# Substitution by substitution: a minibinder for a phage connector protein

The target was the phage gp6-like head-tail connector protein from Lactobacillaceae.

Target sequence: MAETVVDPNKIASDLMVELNLDESELPTITSLVNTAISIINRSSDAPEDDTLTIPAIKTLTQATYYDRGLANGMPNGLLMMLAHLQASRGGDNNGK

Starting binder sequence: SSSELRERIERNAERAMKSTKRKLDALIASGELNISPERKERIFERMGEFFELFVDALEKAEQ

Predicted structure:
Amino acid sequence: MAETVVDPNKIASDLMVELNLDESELPTITSLVNTAISIINRSSDAPEDDTLTIPAIKTLTQATYYDRGLANGMPNGLLMMLAHLQASRGGDNNGK
Amino acid sequence: SSSELRERIERNAERAMKSTKRKLDALIASGELNISPERKERIFERMGEFFELFVDALEKAEQ
């Protein structure tokens, strides 16, 4: 069937609801989503449609919205998702 | 100055990276993350790339 595509506007829209944000924050959330997509895609070994790709993007966006520089470190939930995305295909594609 | 800003972003990212690596070690030790030593090394490498991209993104946003 059609390939699943990461849609920044859909992700931003979902996050506005999930975080109960005022609509005036939409441009900020959208910018952070686009940044998170770029970072995740360039630092992940998993395909774009891995079940953790969109949750990782959302979680990174949320973390940077509330702690722009990650001054308090990476949340454990995000770390677990990134570790999965970075380990699941690290040169091992058995059963393609 | 922009040079001082970049240095602060890099220093904060280095701290976050070290904290992340320590958290990863703890998750492996507790059994919450079950990966081979080879995959651990790959994750550390990819986390380095993550933080490099993060520094670049933050610096660009602060221009």
């Amino acid at each position: 069937m059609a390939e699943t595509v990461v849609d920044p506007n859909k992700i931003a829209s979902d996050l506005m609801v999930e975080l109960n944000l005022d609509e005036s924050e939409l441009p900020t959330i959208t910018s952070l989503v686009n940044t998170a997509i770029s970072i995740i895609n360039r630092s992940s070994d998993a395909p774009e449609d891995d079940t953790l790709t969109i949750p990782a993007i959302k979680t990174l966006t949320q973390a940077t919205y509330y702690d722009r520089g990650l001054a308090n470190g990476m949340p454990n939930g995000l770390l677990m998702m990134l570790a999965h995305l970075q380990a699941s295909r690290g040169g091992d594609n058995n059963g393609k | 100055s922009s040079s001082e800003l970049r240095e602060r972003i890099e220093r904060n990212a280095e701290r976050a990276m070290k904290s992340t690596k320590r958290k990863l070690d703890a998750l492996i030790a507790s059994g919450e993350l079950n990966i081979s030593p080879e995959r651990k090394e790959r994750i550390f490498e990819r986390m380095g790339e993550f933080f490099e991209l993060f520094v670049d993104a933050l610096e660009k946003a602060e221009q």

All structures and effects on binding were computed with a model rather than measured.

## 1. Leu53Ala

Basically, Leu53Ala pushed predicted binding neither up nor down. Alanine at this helix 2 position still touched target Ile39 and Arg42, although binder Phe54 lost contact with target Thr64. Leucine's bulk seemed dispensable, but the parent was kept.

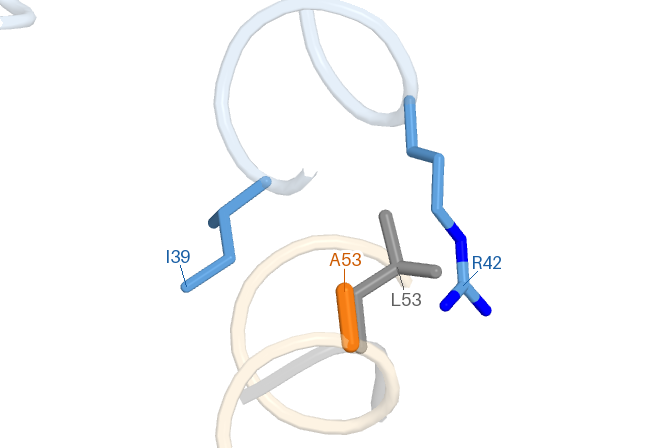
Leu53Ala, with the old side chain in gray, the new one in orange, and target Ile39 and Arg42 in blue. In every panel, a dashed line is a polar contact in that particular model; the discussion ignores those that don't recur across predictions.

## 2. Arg46Lys and Leu53Ala

There was reason to expect that Arg46Lys with Leu53Ala made binding neither stronger nor weaker. In helix 2, lysine preserved the salt bridge to target Asp45 but lost arginine's hydrogen bond to the target Ser44 backbone. New contacts, including a salt bridge from binder Asp56 to target Arg42, may have compensated. Neither substitution was retained.

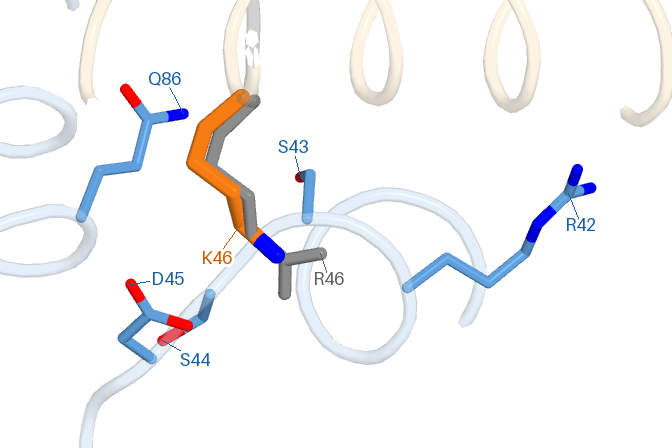
Arg46Lys beside target Ser43, Ser44, Asp45 and Gln86.

## 3. Lys23Arg and Leu27Met

Predicted affinity after Lys23Arg and Leu27Met in helix 1: improved. Arginine kept lysine's hydrogen bond to the target Met74 backbone, added one to target Asn76 and leaned against target Leu79. Methionine, like leucine, rested on target Leu79 and Met80, while binder Glu62 gained a salt bridge to target Arg68.

Arginine's extra hydrogen-bond donors offered a plausible explanation, but the two substitutions were not separated. This mutant became the parent.

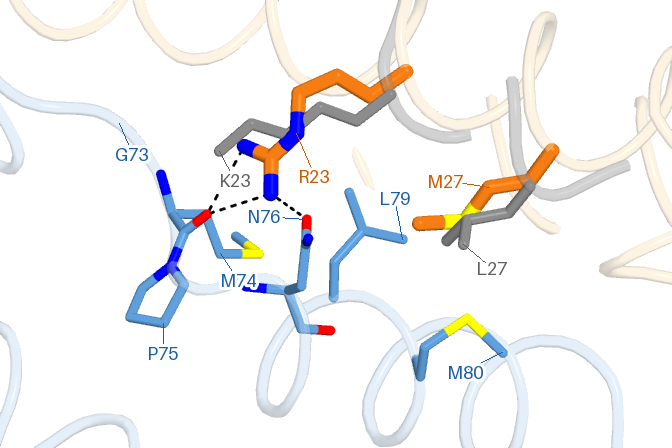
Lys23Arg and Leu27Met with target Met74, Asn76, Leu79 and Met80.

## 4. Arg42Lys and Glu62Trp

The short version for Arg42Lys and Glu62Trp in helix 2: likely no change in modelled binding. Lysine kept the salt bridge to target Asp45 and added a hydrogen bond to the target Ser88 backbone. Tryptophan lay against target Arg68, replacing glutamate's salt bridge, and binder Leu58 lost its contact there. Gains and losses perhaps cancelled, and the parent stayed.

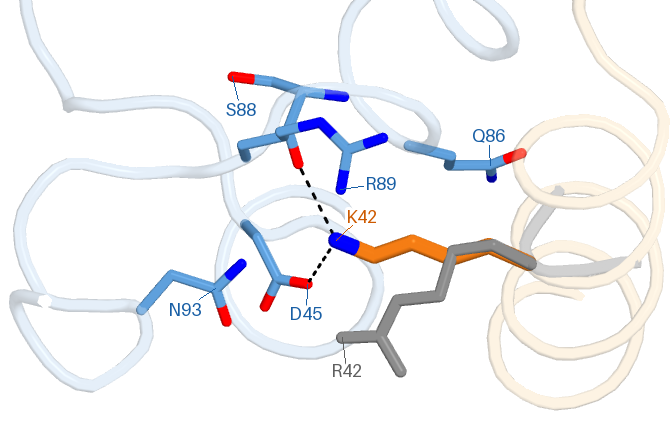
Arg42Lys near target Asp45, Gln86 and Ser88.

## 5. Ile43Thr

Basically, Ile43Thr pushed predicted binding upward. In helix 2, isoleucine had touched target Ala83, Gln86 and Ala87, whereas threonine touched only Ala83. However, binder Leu33 now reached target Met80 and His84, and binder Ile35 reached target Ala83. The smaller side chain may have let these neighbors settle closer. This mutant became the parent.

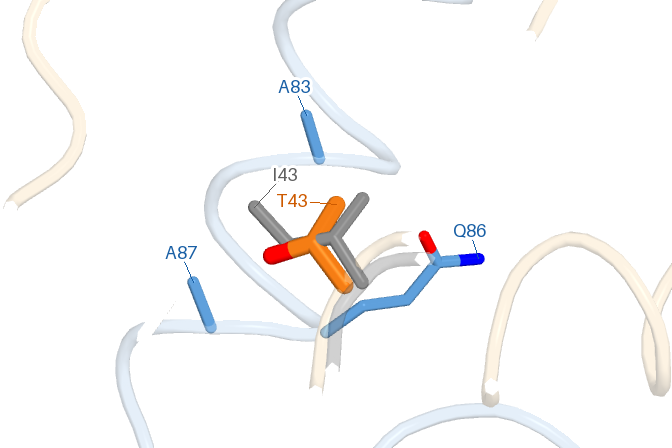
Ile43Thr with target Ala83, Gln86 and Ala87.

## 6. Met27Leu and Arg46Glu

There was reason to expect that Met27Leu with Arg46Glu made binding weaker. Leucine kept contact with target Met80 but lost target Leu79. Glutamate gave up the hydrogen bond to the target Ser44 backbone and put a negative charge beside target Asp45, formerly a salt-bridge partner. Repulsion was a plausible cause, although either substitution could have contributed. Both were discarded.

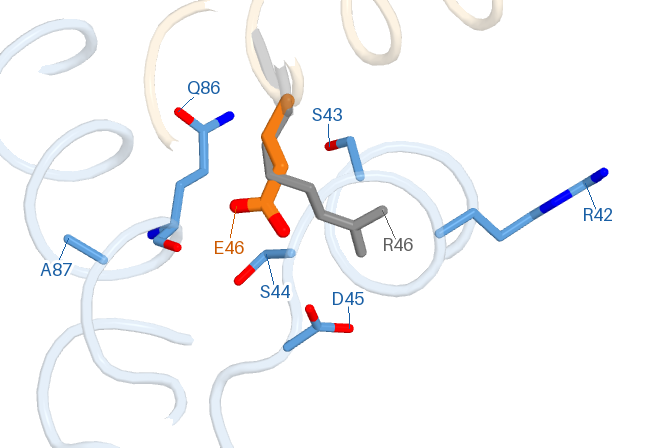
Arg46Glu beside target Ser43, Ser44, Asp45 and Gln86.

## 7. Met27Glu

Predicted affinity after Met27Glu: sharply reduced. Methionine's contacts with target Leu79 and Met80 gave way to a hydrogen bond to target His84. The binder shifted, and its Arg23 lost its hold on target Met74, Asn76 and Leu79. A carboxylate is costly to remove from water and probably did not suit this hydrophobic patch. The parent stayed.

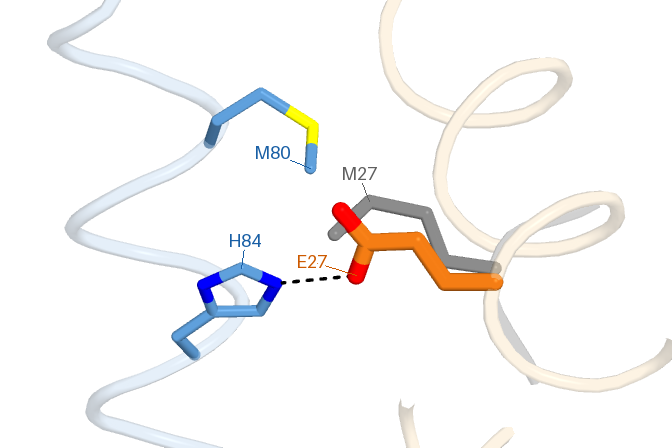
Met27Glu with target Met80 and His84, the old binder superimposed on the new pose.

## 8. Thr20Ala and Arg23Ser

The short version for Thr20Ala and Arg23Ser in helix 1: likely worse binding, by prediction. Alanine kept threonine's contact with target Leu79 but lost target Met74. Serine, apparently too short to make arginine's hydrogen bonds, only grazed target Asn76 and Leu79. The cost could not be assigned to either substitution, and neither was kept.

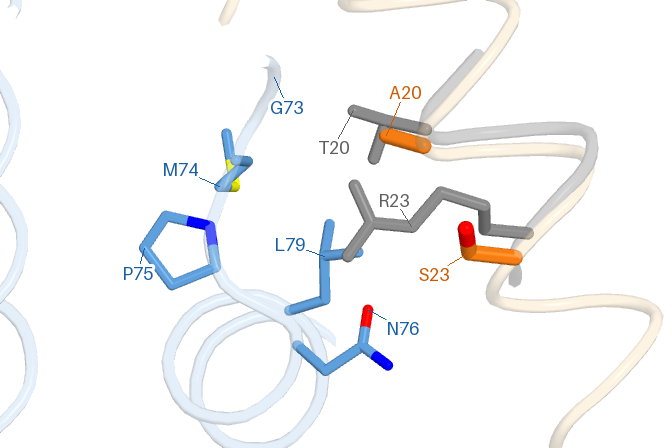
Thr20Ala and Arg23Ser near target Met74, Asn76 and Leu79.

## 9. Arg23Val

Basically, Arg23Val pushed predicted binding steeply downward. Valine touched target Leu79 and Met80 but could not reproduce the hydrogen bonds to target Met74 and Asn76. Binder Thr20, Leu24 and Met27 also came away from target Leu79. New contacts elsewhere did not make up the loss, suggesting that a long hydrogen-bond donor helped seat helix 1. The parent kept arginine.

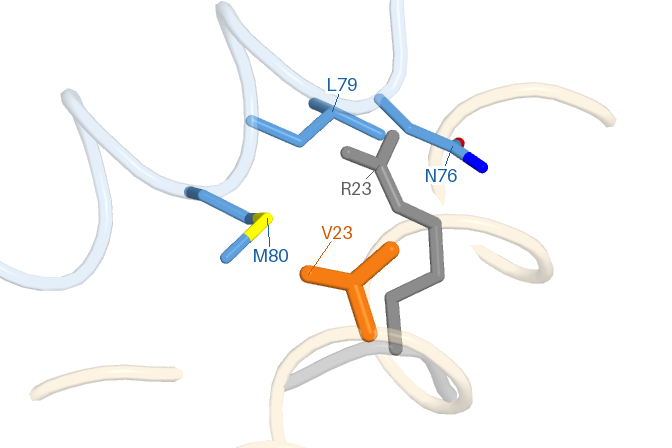
Arg23Val with target Asn76, Leu79 and Met80, the old binder superimposed on the new pose.

## 10. Leu53Gln

There was reason to expect that Leu53Gln made binding much weaker. Glutamine touched target Ile39 and Arg42 just as leucine had, so the contacts alone did not explain the drop. Since alanine had been tolerated, the likely problem was a polar amide pressed against the target's hydrophobic Ile39. The mutant was set aside.

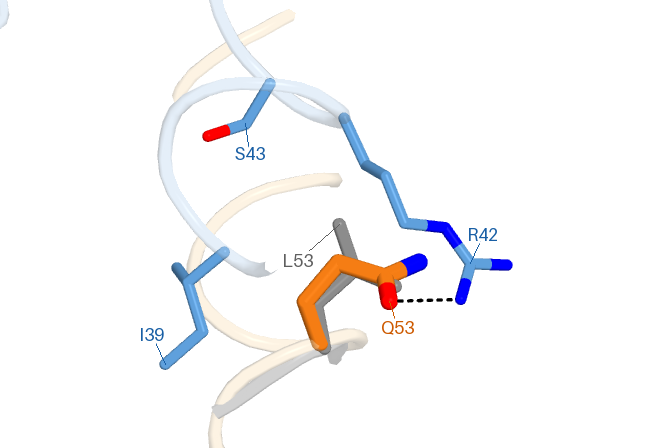
Leu53Gln beside target Ile39, Arg42 and Ser43.

## 11. Met47Tyr

Predicted affinity after Met47Tyr: greatly reduced. This helix 2 methionine had nestled against target Leu82 and Gln86. The mutant could not be placed reliably on the target, leaving its contacts unknown. A rigid ring may not have fitted where a flexible chain did, and methionine stayed.

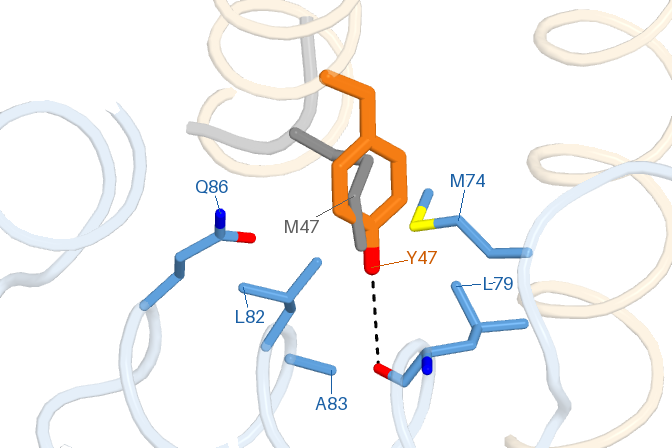
Met47Tyr with target Met74, Leu79, Leu82 and Gln86.

## 12. Glu49Lys

The short version for Glu49Lys: likely better binding in the model. From helix 2, glutamate had only brushed target Arg42 and Ser43, whereas lysine settled against Ser43.

Nearby, binder Arg42 traded its salt bridge with target Asp45 for hydrogen bonds to the target backbone at Ala87 and Ser88. Binder Arg46 left target Ser43 and moved its hydrogen bond from the backbone of target Ser44 to that of Gln86. No single contact clearly explained the gain. This mutant became the parent.

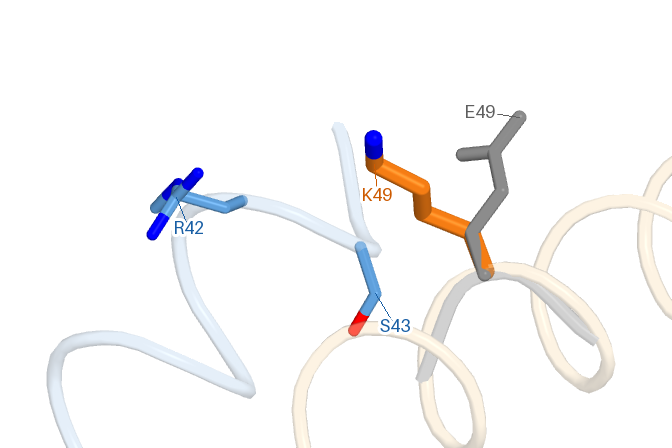
Glu49Lys beside target Arg42 and Ser43.

## 13. Glu52Asp

Basically, Glu52Asp left predicted binding where it was. Neither acidic side chain made lasting contact with the target from this helix 2 position, which probably explained the indifference. Binder Arg42 lost its hydrogen bond to target Ser88 without evident cost. The parent stayed.

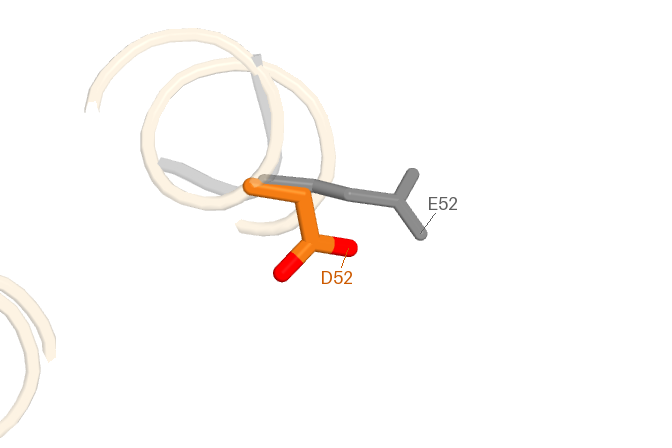
Glu52Asp, with no target residue near enough to draw.

## 14. Arg39Glu

There was reason to expect that Arg39Glu made binding neither stronger nor weaker. This helix 2 arginine had hydrogen-bonded to the target Ala87 backbone but sat near the positively charged target Arg89. Glutamate simply rested on Ala87, and binder Thr20 lost contact with target Met74 and Leu79. Relief of repulsion may have offset the losses. The substitution was not kept.

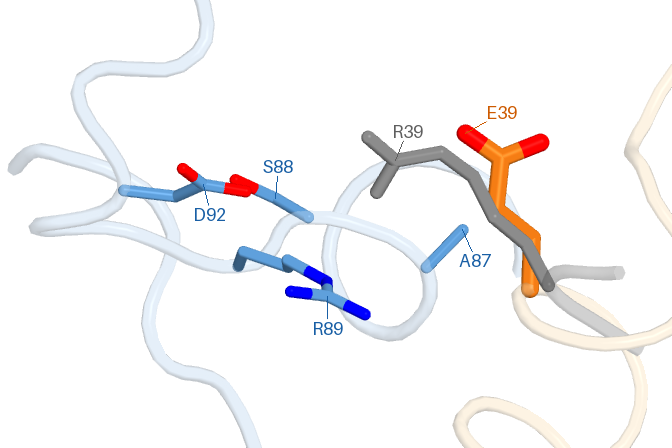
Arg39Glu near target Ala87, Ser88, Arg89 and Asp92.

## 15. Arg42Met

Predicted affinity after Arg42Met: unchanged. Methionine gave up the hydrogen bonds to the target backbone at Ala87 and Ser88 and scarcely reached target Gln86 and Ser88. Those bonds apparently added little, perhaps because water could replace them. The parent stayed.

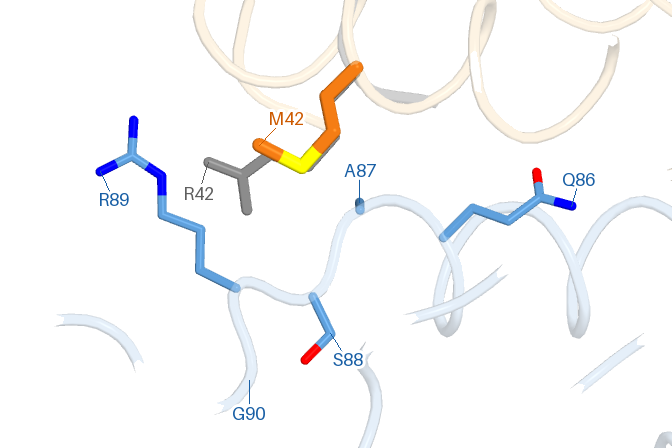
Arg42Met with target Gln86, Ala87 and Ser88.

## 16. Phe50His

The short version for Phe50His: likely much worse binding, as computed. From helix 2, phenylalanine had reached into a hydrophobic cluster of target Ile39, Leu60, Met74 and Leu82. The mutant yielded no trustworthy bound arrangement, but the smaller, polar histidine was presumably a poor match for that cluster. Phenylalanine was retained.

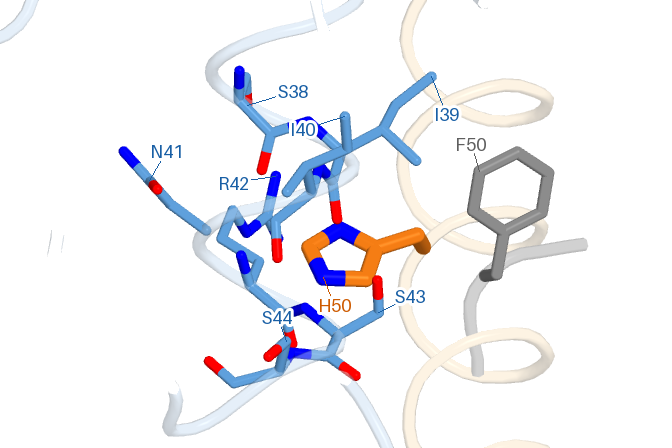
Phe50His laid onto the parent's pose, near target Ile39, Arg42 and Ser43.

## 17. Thr20Asp

Basically, Thr20Asp pushed predicted binding strongly upward. Aspartate kept threonine's contacts with target Met74 and Leu79, reached target Gly73 and formed a hydrogen bond to the Met74 backbone. Its short carboxylate, a good acceptor for a backbone NH, may have secured helix 1 to this target loop.

Elsewhere, binder Met47 reached target Met74 and binder Arg42 regained its salt bridge to target Asp45, while binder Leu24 and Ile35 lost contacts. The substitution was kept.

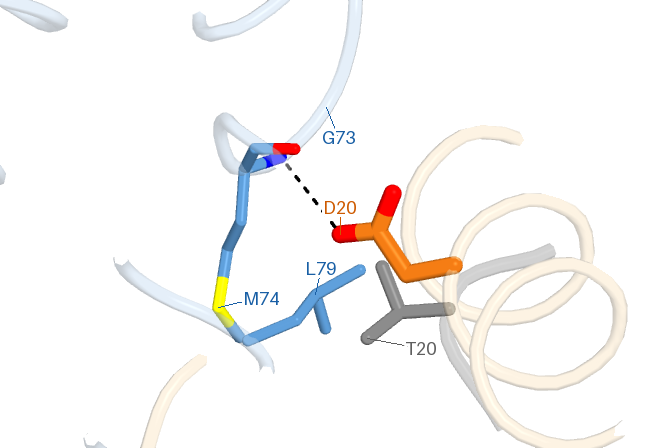
Thr20Asp beside target Gly73, Met74 and Leu79.

## The resulting design and what the predictions favored

The best design combined Thr20Asp, Lys23Arg, Leu27Met, Ile43Thr and Glu49Lys. It was predicted to bind far better than the starting binder, with a confidently modelled interface.

Final binder sequence: SSSELRERIERNAERAMKSDKRRLDAMIASGELNISPERKERTFERMGKFFELFVDALEKAEQ

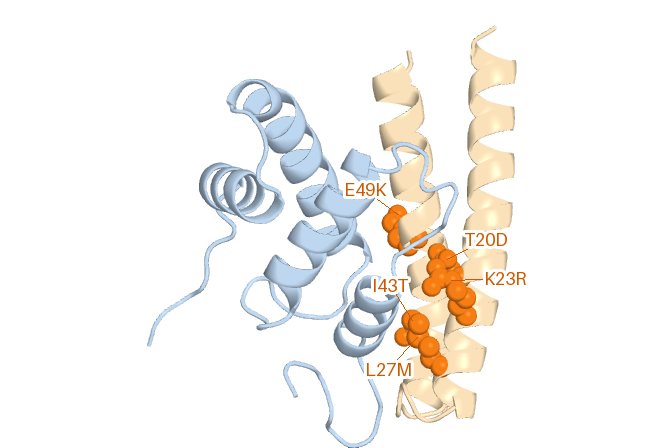
The final complex, with the target in pale blue, the binder in pale orange and the substituted side chains as orange spheres.

On helix 1, the predictions favored hydrogen bonding to the target's Met74 backbone through a short acceptor, Asp20, and a long donor, Arg23, which also reached target Asn76. Beside them, they favored a hydrophobic residue at binder position 27 to cover target Leu79 and Met80.

On helix 2, they favored a nonpolar face toward target Ile39 and Met74: flexible Met47, aromatic Phe50, and leucine or alanine at position 53. Binder Phe51 and Phe54 shared that face but were never varied. The predictions also favored the smaller threonine at binder position 43, lysine at 49 and, less certainly, a positive charge at 46 facing target Asp45. Binder positions 39, 42, 52 and 62 tolerated the substitutions tried.

The changes to avoid, by these predictions, were polar or charged groups at binder positions 27, 50 and 53, a bulky tyrosine at 47, and loss of the hydrogen-bond donor at 23.